# Shaping a nanobody against a PTS sugar transporter subunit

A histidine on a strand was the most distinctive residue of this site, which also spanned neighbouring helices and loops. The target was PTS sugar transporter subunit IIA from an Omnitrophica bacterium, possibly a single domain of it, and the binder was a nanobody. All structures and binding changes were computed predictions, not measurements.

Target: MGSKPIARSRIIFKMRLSEYIFENQIIVGLKSKKKKEVLAELLSLLIRLKKISPRSKQKIISALLARERLGSTALGQGIAIPHTRLEIIKKPLIVVGISKQGIDFDSLDGEPVFVIFLILSPKNLEGVHLKILAGISKILRDKYFLNRLKEASKPKQVKELIKAQEKSLGR

Starting nanobody: QVQLQESGGGLVQAGGSLRLSCAASGSDSSALYMGWYRQAPGKQREFVAISLGFLTEYAGSVKGRFTISRDNAKNTVYLQMNSLEPEDTAVYYCNVLEGDDLYWGQGTQVTVSA

Folding the sequences together gives this model.
Amino acid sequence: MGSKPIARSRIIFKMRLSEYIFENQIIVGLKSKKKKEVLAELLSLLIRLKKISPRSKQKIISALLARERLGSTALGQGIAIPHTRLEIIKKPLIVVGISKQGIDFDSLDGEPVFVIFLILSPKNLEGVHLKILAGISKILRDKYFLNRLKEASKPKQVKELIKAQEKSLGR
Amino acid sequence: QVQLQESGGGLVQAGGSLRLSCAASGSDSSALYMGWYRQAPGKQREFVAISLGFLTEYAGSVKGRFTISRDNAKNTVYLQMNSLEPEDTAVYYCNVLEGDDLYWGQGTQVTVSA
């Protein structure tokens, strides 16, 4: 109740996107070819890492699809950024997936998706959620970087590409 | 420092339209994120719409009725609200993310009468 809509809100810690992207939360070689399937594939990784409960899987998929129905997060150039905020998520979670074959993700340009950033955020950390989305949007404006991501062969390579790109733009 | 000035609120009959504006002033010439939230009496502030680079996002309750847009030259965000319903009555706030800071406007009242 204490928040005033006029008051400036300050995020206390400096946030770098690469600090939320871990090598073991990157999949190179996504197998799924359709939207719901790839969301399930990405969530299964988080379940294997014990970042989310198996009992939460369907609730999270439903929330992601509800967000997608408001407008596809696959806005073109082979990229999708499915995202949602949920009370059951206690810390932001990012999974990066690279598809070599392409995914039918209802892209606005009608083309397949090859790079996916899945973002799950707590409901009570809106500022952090928005900073993550902004950081991803900023690095994805560089088409050379996007092509390097699409061609990556290993999770470590993806992690290092993202880290380097963020560093070059954060200056 | 970023300063936000909202305008465009008022009283409108159900089924009507309003267009909200929020001008951001300060040193930020390239805010990637601008958004709209609302707070009805006795309720928590809720998300309405966001413009984030090439991405727009809407709350399900306003899908198809509200449209967010931006004029980047003026660092201004707009919310076109059509087919307004009494349930849309709230104080509407814009916000901007600049660097590490999230800035909020003072809000503008929208009242939709039956």

Numbering runs sequentially along each chain, without an antibody scheme. Mutated residues always belonged to the binder, and their contact partners to the target. Each round was compared with the reference, the best design so far.

## Round 1

With Tyr33→Gly, Leu52→Ile and Leu102→Glu, the modelled interface improved greatly. The starting nanobody had lacked a reliable pose. Now Ile52 in CDR2 rested on the target's helical Leu130, Leu133 and Ala134, a natural hydrophobic match, while Glu102 in CDR3 formed a salt bridge with Lys131. Gly33 in CDR1 made no stable contact. The trio became the reference, with no member separately credited.

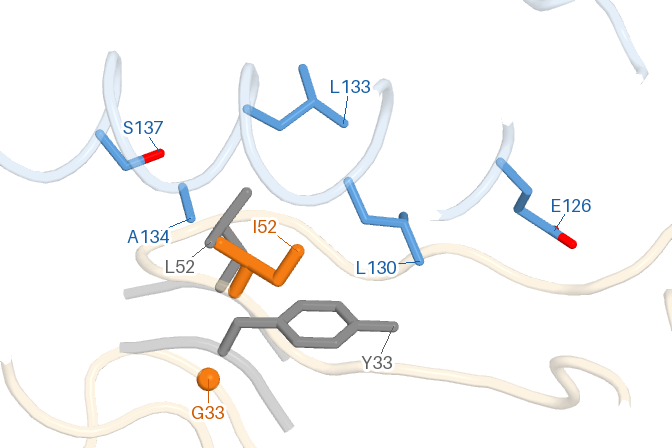
Leu52→Ile and Tyr33→Gly near target Leu130, Leu133 and Ala134, with old side chains gray, new ones orange and target residues blue. Each close-up shows one of several predicted models, with close polar atoms joined by dashes; the text counts only contacts that most of the models share.

## Round 2

Ile50→Asn and Glu57→Gln made the modelled interface deteriorate sharply. In CDR2, Ile50 had covered Leu130, and Glu57 had paired with Arg67 and hydrogen-bonded to His83. No dependable pose remained, plausibly because the amides removed both hydrophobic surface and a complementary charge.

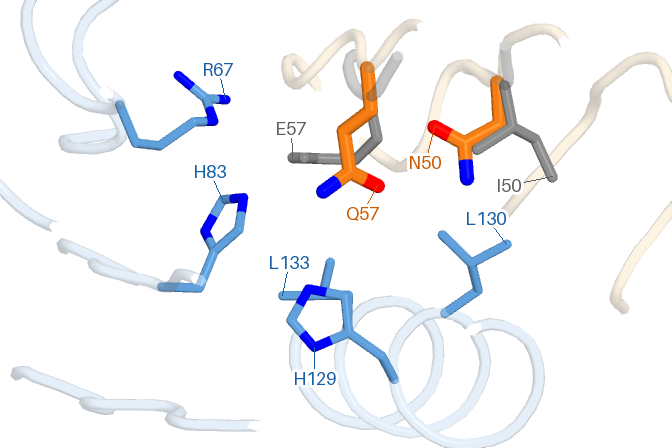
Glu57→Gln and Ile50→Asn near target Arg67, His83 and Leu130.

## Round 3

Phe54→Gly and Asp100→Leu brought a large improvement in the modelled interface. Gly54 largely gave up CDR2's contact with Leu75 at that position. In CDR3, Asp100 had only grazed the target, but in a shifted pose Leu100 settled against Met15, Arg16, Leu17, Lys131, Gly135 and Arg171. Binder Leu97 also gained Leu130, Lys131 and Ala134. Added nonpolar packing probably helped, and both mutations were kept.

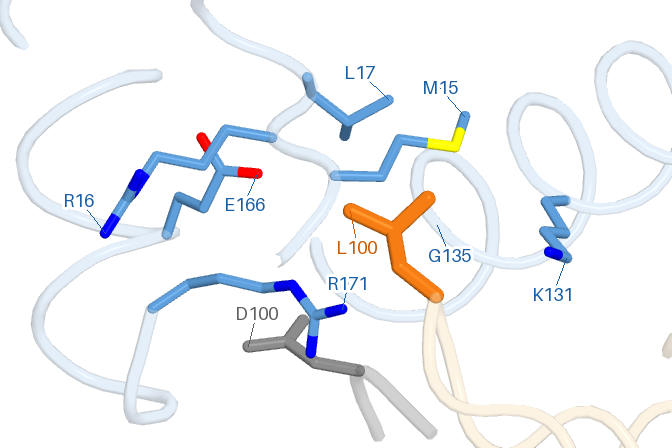
Asp100→Leu near target Met15, Leu17 and Lys131, with the old binder overlaid on the new pose.

## Round 4

The modelled interface improved with Leu32→Ser, Thr56→Lys and Leu100→Phe. Unlike the unengaged leucine, Ser32 hydrogen-bonded to the backbone of Ala134. Phe100 extended to Tyr20 and Ile132, suggesting room for an aromatic ring, while Lys56, like threonine, merely brushed Arg67. Binder Ala31 gained a backbone hydrogen bond to target Arg141, though binder Arg70 approached that like charge and binder Asp101 lost its salt bridge with Arg171. This became the reference.

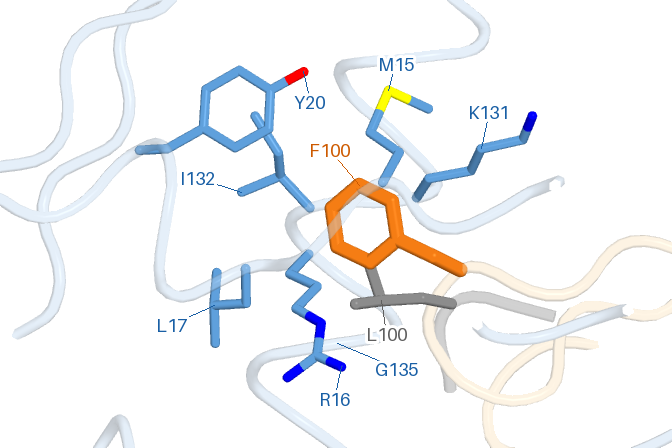
Leu100→Phe among target Met15, Leu17, Tyr20 and Ile132.

## Round 5

After Ser30→Ala, Ser32→Gly and Phe100→Pro, the modelled interface deteriorated. The pose moved, and CDR1 lost Ser30's backbone bond to Arg141 and Ser32's bond to Ala134. Proline, compact and rigid, left the pocket that phenylalanine had filled.

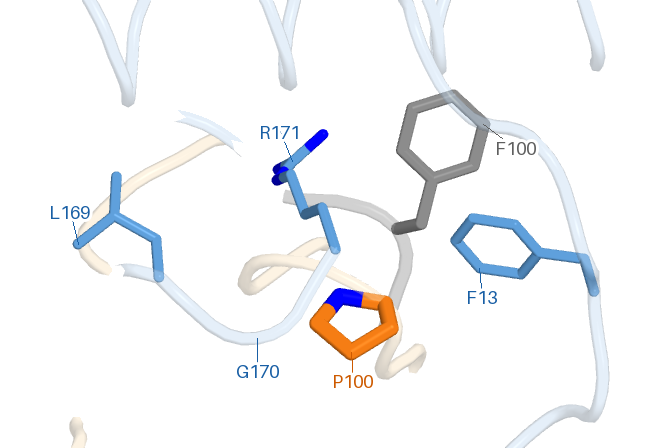
Phe100→Pro near target Phe13 and Arg171, with the old binder overlaid on the new pose.

## Round 6

Leu55→Glu, Gly99→Tyr and Phe100→Asn caused a severe deterioration of the modelled interface. No reliable pose emerged. Leu55 in CDR2 had lain against Thr73 and Leu75, so both it and Phe100 traded hydrophobic packing for polar groups that are costly to bury. Tyrosine also added bulk where Gly99 had skimmed the helix.

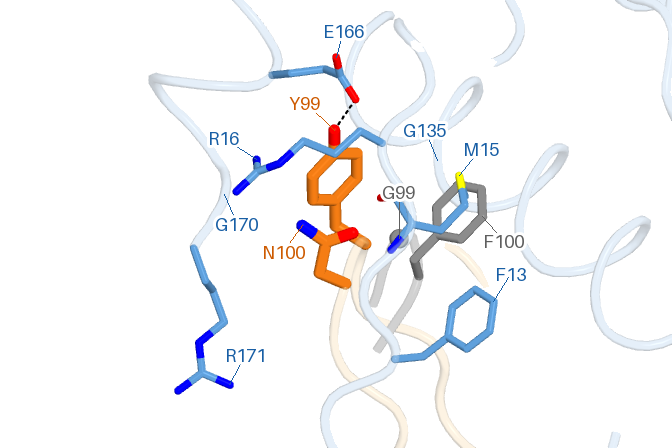
Phe100→Asn and Gly99→Tyr near target Met15, Arg16 and Gly135.

## Round 7

The modelled interface deteriorated markedly with Ser30→Val, Gly54→Asp and Gly99→Arg. Val30 kept the backbone bond to Arg141, and Asp54 met Leu75, a poor partner for a charge. Arg99 only grazed Phe13, Lys138 and Leu169. Binder Leu97 lost Leu130 and binder Phe100 lost Arg16, suggesting that CDR3 had been displaced.

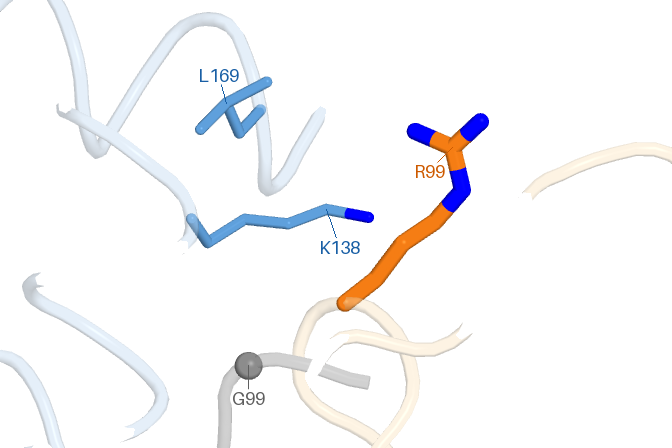
Gly99→Arg near target Lys138 and Leu169, with the old binder overlaid on the new pose.

## Round 8

Ser30→Thr, Ser32→Gly and Glu57→Asn led the modelled interface to deteriorate. Both CDR1 positions again lost their hydrogen bonds. Asn57 hydrogen-bonded to Arg67 and His83, but a neutral amide could not preserve the salt bridge.

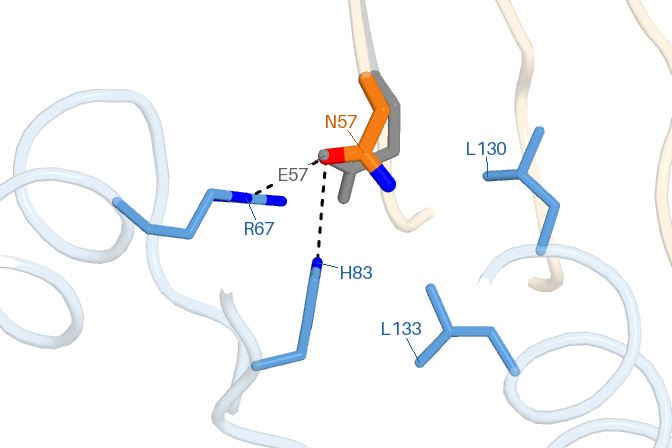
Glu57→Asn beside target Arg67 and His83.

## Round 9

With Lys56→Tyr and Gly99→Glu, the modelled interface deteriorated steeply. Position 56 still hardly reached Arg67. Glu99 formed a salt bridge with Arg171, and the binder gained backbone bonds to target Ser9 and Ile11, but its Phe100 lost Tyr20. The extra contacts apparently did not repay the disturbance.

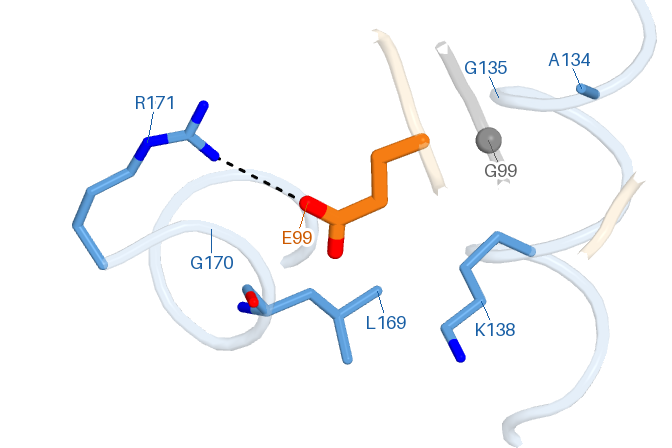
Gly99→Glu near target Lys138 and Arg171.

## Round 10

Pairing Lys56→Tyr with Leu97→Gln made the modelled interface deteriorate. Tyr56 stayed peripheral. Polar Gln97 lost Leu130 and only brushed Lys131 and Ala134, while binder Ala31 lost its bond to Arg141. Since round 9 shared Tyr56, its steeper decline pointed toward Glu99.

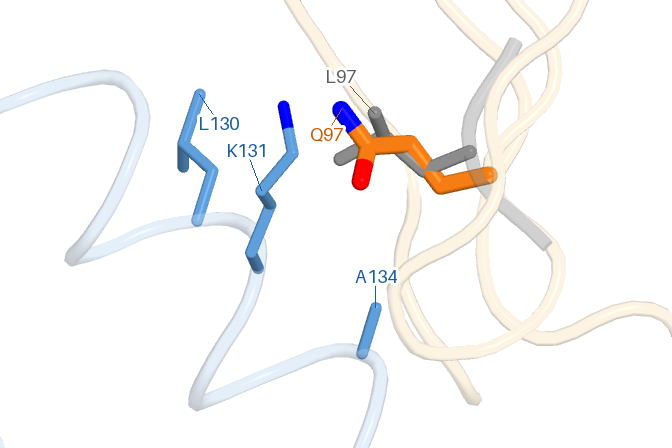
Leu97→Gln beside target Leu130, Lys131 and Ala134.

## Round 11

Gly53→Leu, Gly99→His and Phe100→Leu produced a large deterioration in the modelled interface. Replacing lightly touching glycines, Leu53 in CDR2 packed against Ser137, Lys138 and Arg141, and His99 hydrogen-bonded to Glu166. However, Leu100 retained only Met15, Arg16 and Lys131, binder Ile52 lost Leu130, and CDR1's backbone bonds to Arg141 vanished. Added bulk may have pushed the loops off their seats.

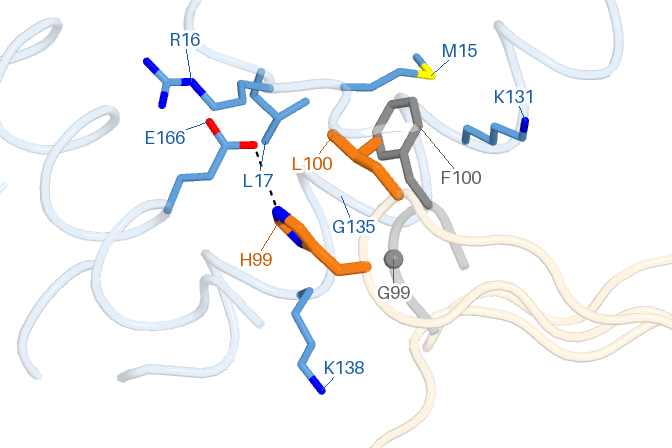
Phe100→Leu and Gly99→His near target Met15, Lys131 and Glu166.

## Round 12

The modelled interface deteriorated greatly under Ala31→Leu, Leu55→Pro and Gly99→Asn. Without a trustworthy pose, contacts could not identify the cause. Proline may have distorted CDR2 where leucine had covered Thr73 and Leu75.

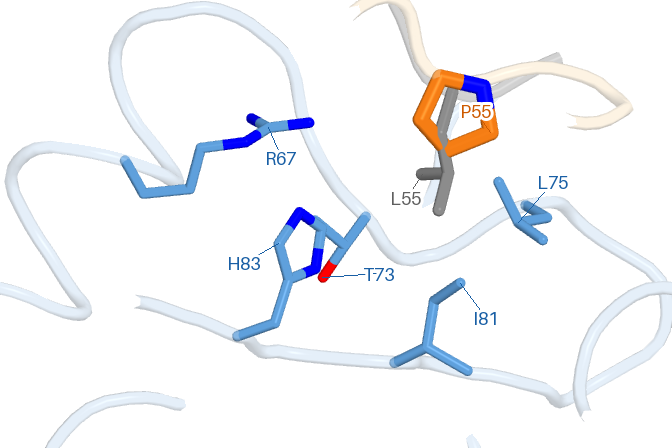
Leu55→Pro near target Thr73 and Leu75.

## Round 13

Leu55→Met and Gly99→Lys left the modelled interface badly deteriorated. Met55 kept Thr73 and Leu75 and added Ile81, so Lys99, hovering near the likewise positive Lys138, was the likelier culprit. The pose shifted, separating binder Leu97 from Leu130 and binder Phe100 from Met15 and Arg16.

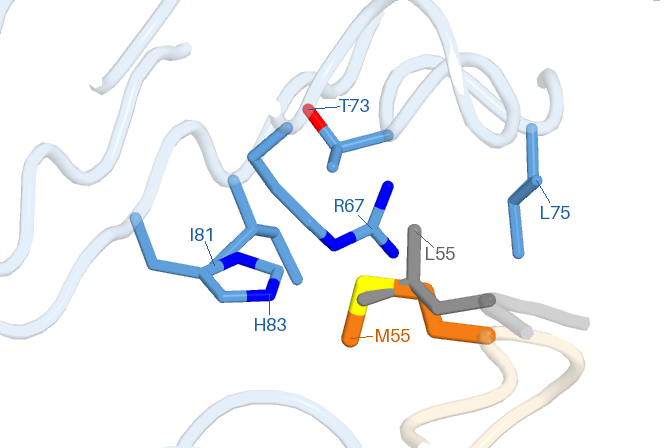
Leu55→Met beside target Thr73, Leu75 and Ile81.

## Round 14

A sharp deterioration of the modelled interface followed Gly54→His, Glu57→Asp and Leu97→Asn. No convincing pose was found. Aspartate may have been too short for Arg67 and His83, and asparagine too polar for Leu130, while histidine added bulk near Leu75.

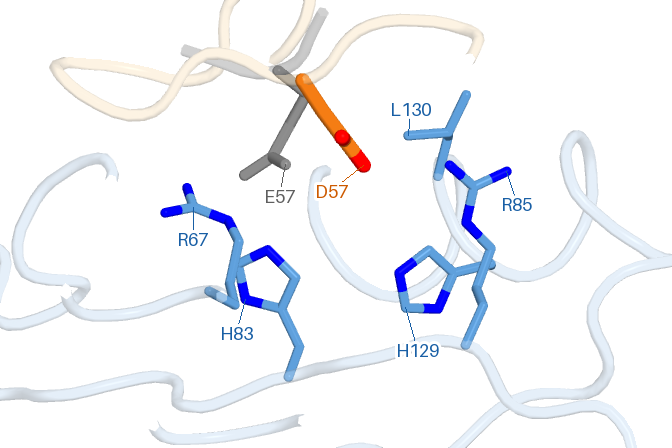
Glu57→Asp near target Arg67 and His83.

## Round 15

With Ser30→Gln, Gly53→Val and Gly99→Trp, the modelled interface deteriorated heavily. Gln30 kept the backbone bond to Arg141, and Val53 touched little. Trp99 lay against Lys138, Ile139, Leu169 and Arg171, but the pose moved, and binder Ser32 lost its bond to Ala134, Ile52 lost Leu130 and Phe100 lost Tyr20. The ring seemed to gain its contacts at the expense of established ones.

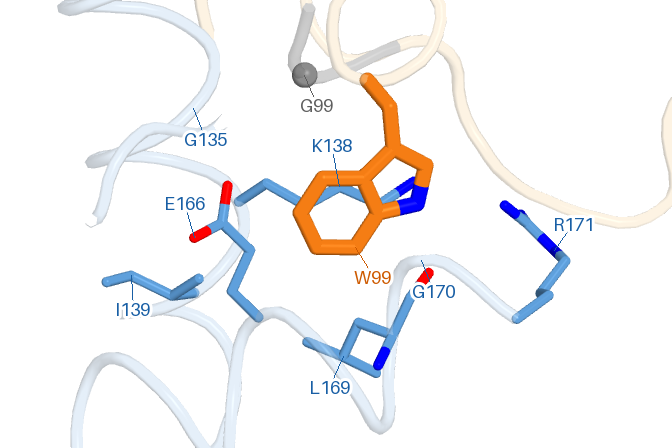
Gly99→Trp among target Lys138, Ile139 and Leu169.

## Round 16

Gly54→Phe and Phe100→Asp restored starting residues, and the modelled interface deteriorated greatly. Phe54 regained Leu75. In a shifted pose, Asp100 formed a salt bridge with Arg16 and a backbone bond with Phe13, apparently poor substitutes for filling the pocket. Binder Ser30 and Ser32 also lost their hydrogen bonds.

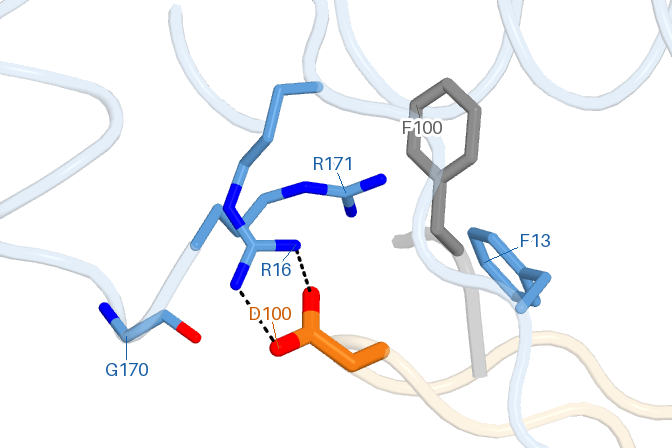
Phe100→Asp near target Phe13 and Arg16, with the old binder overlaid on the new pose.

## Round 17

The modelled interface deteriorated sharply with Ser32→Asp, Ile50→Phe and Glu57→Asp. Asp32 exchanged the hydrogen bond to Ala134 for a salt bridge with Arg141, and Phe50 still covered Leu130. Asp57 lost Arg67 and His83 and sat near negatively charged Glu126, again suggesting that length mattered alongside charge.

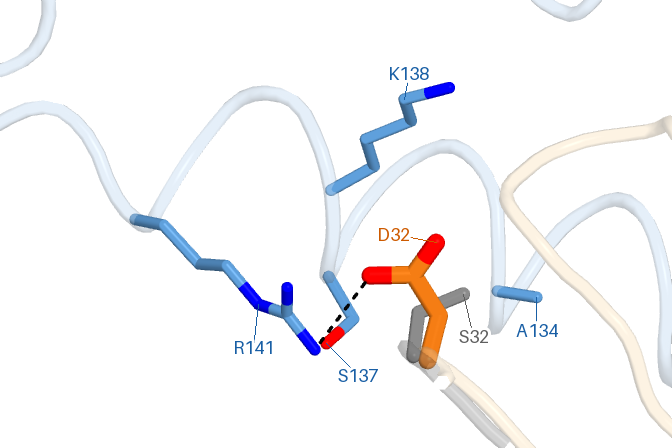
Ser32→Asp near target Ala134 and Arg141.

## What the predictions favor

The round 4 design was best overall. It combined the mutations of rounds 1, 3 and 4 in a confidently modelled interface, greatly improved over the start.

Final nanobody: QVQLQESGGGLVQAGGSLRLSCAASGSDSSASGMGWYRQAPGKQREFVAISIGGLKEYAGSVKGRFTISRDNAKNTVYLQMNSLEPEDTAVYYCNVLEGFDEYWGQGTQVTVSA

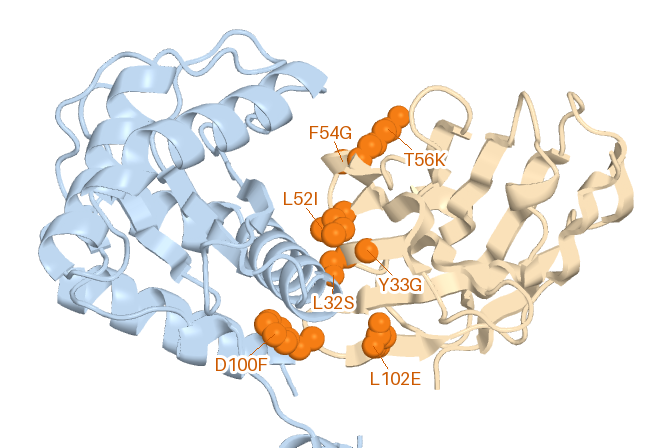
The final complex, with the target pale blue, the binder pale orange and side chains differing from the start as orange spheres.

The predictions favor hydrophobic cover for the target helix around Leu130, supplied by binder Phe47, Ile50, Ile52 and Leu97, and by binder Leu55 for target Thr73 and Leu75. They favor a large nonpolar side chain at binder position 100, best seen with phenylalanine, in the target pocket lined by Met15, Leu17, Tyr20 and Ile132.

Around this core, they favor binder Glu57 reaching target Arg67 and His83, binder Glu102 pairing with target Lys131, and a small hydrogen-bond donor, binder Ser32, facing target Ala134. Binder positions 30 and 31 bonded to target Arg141 through their backbone.

They disfavor polar replacements in the hydrophobic patches, shortening or neutralizing binder Glu57, and enlarging binder Gly53, Gly54 or Gly99. Every replacement of Gly99 accompanied a large predicted decline, even when it added contacts. Because mutations were always tested together, each of these preferences remains an inference.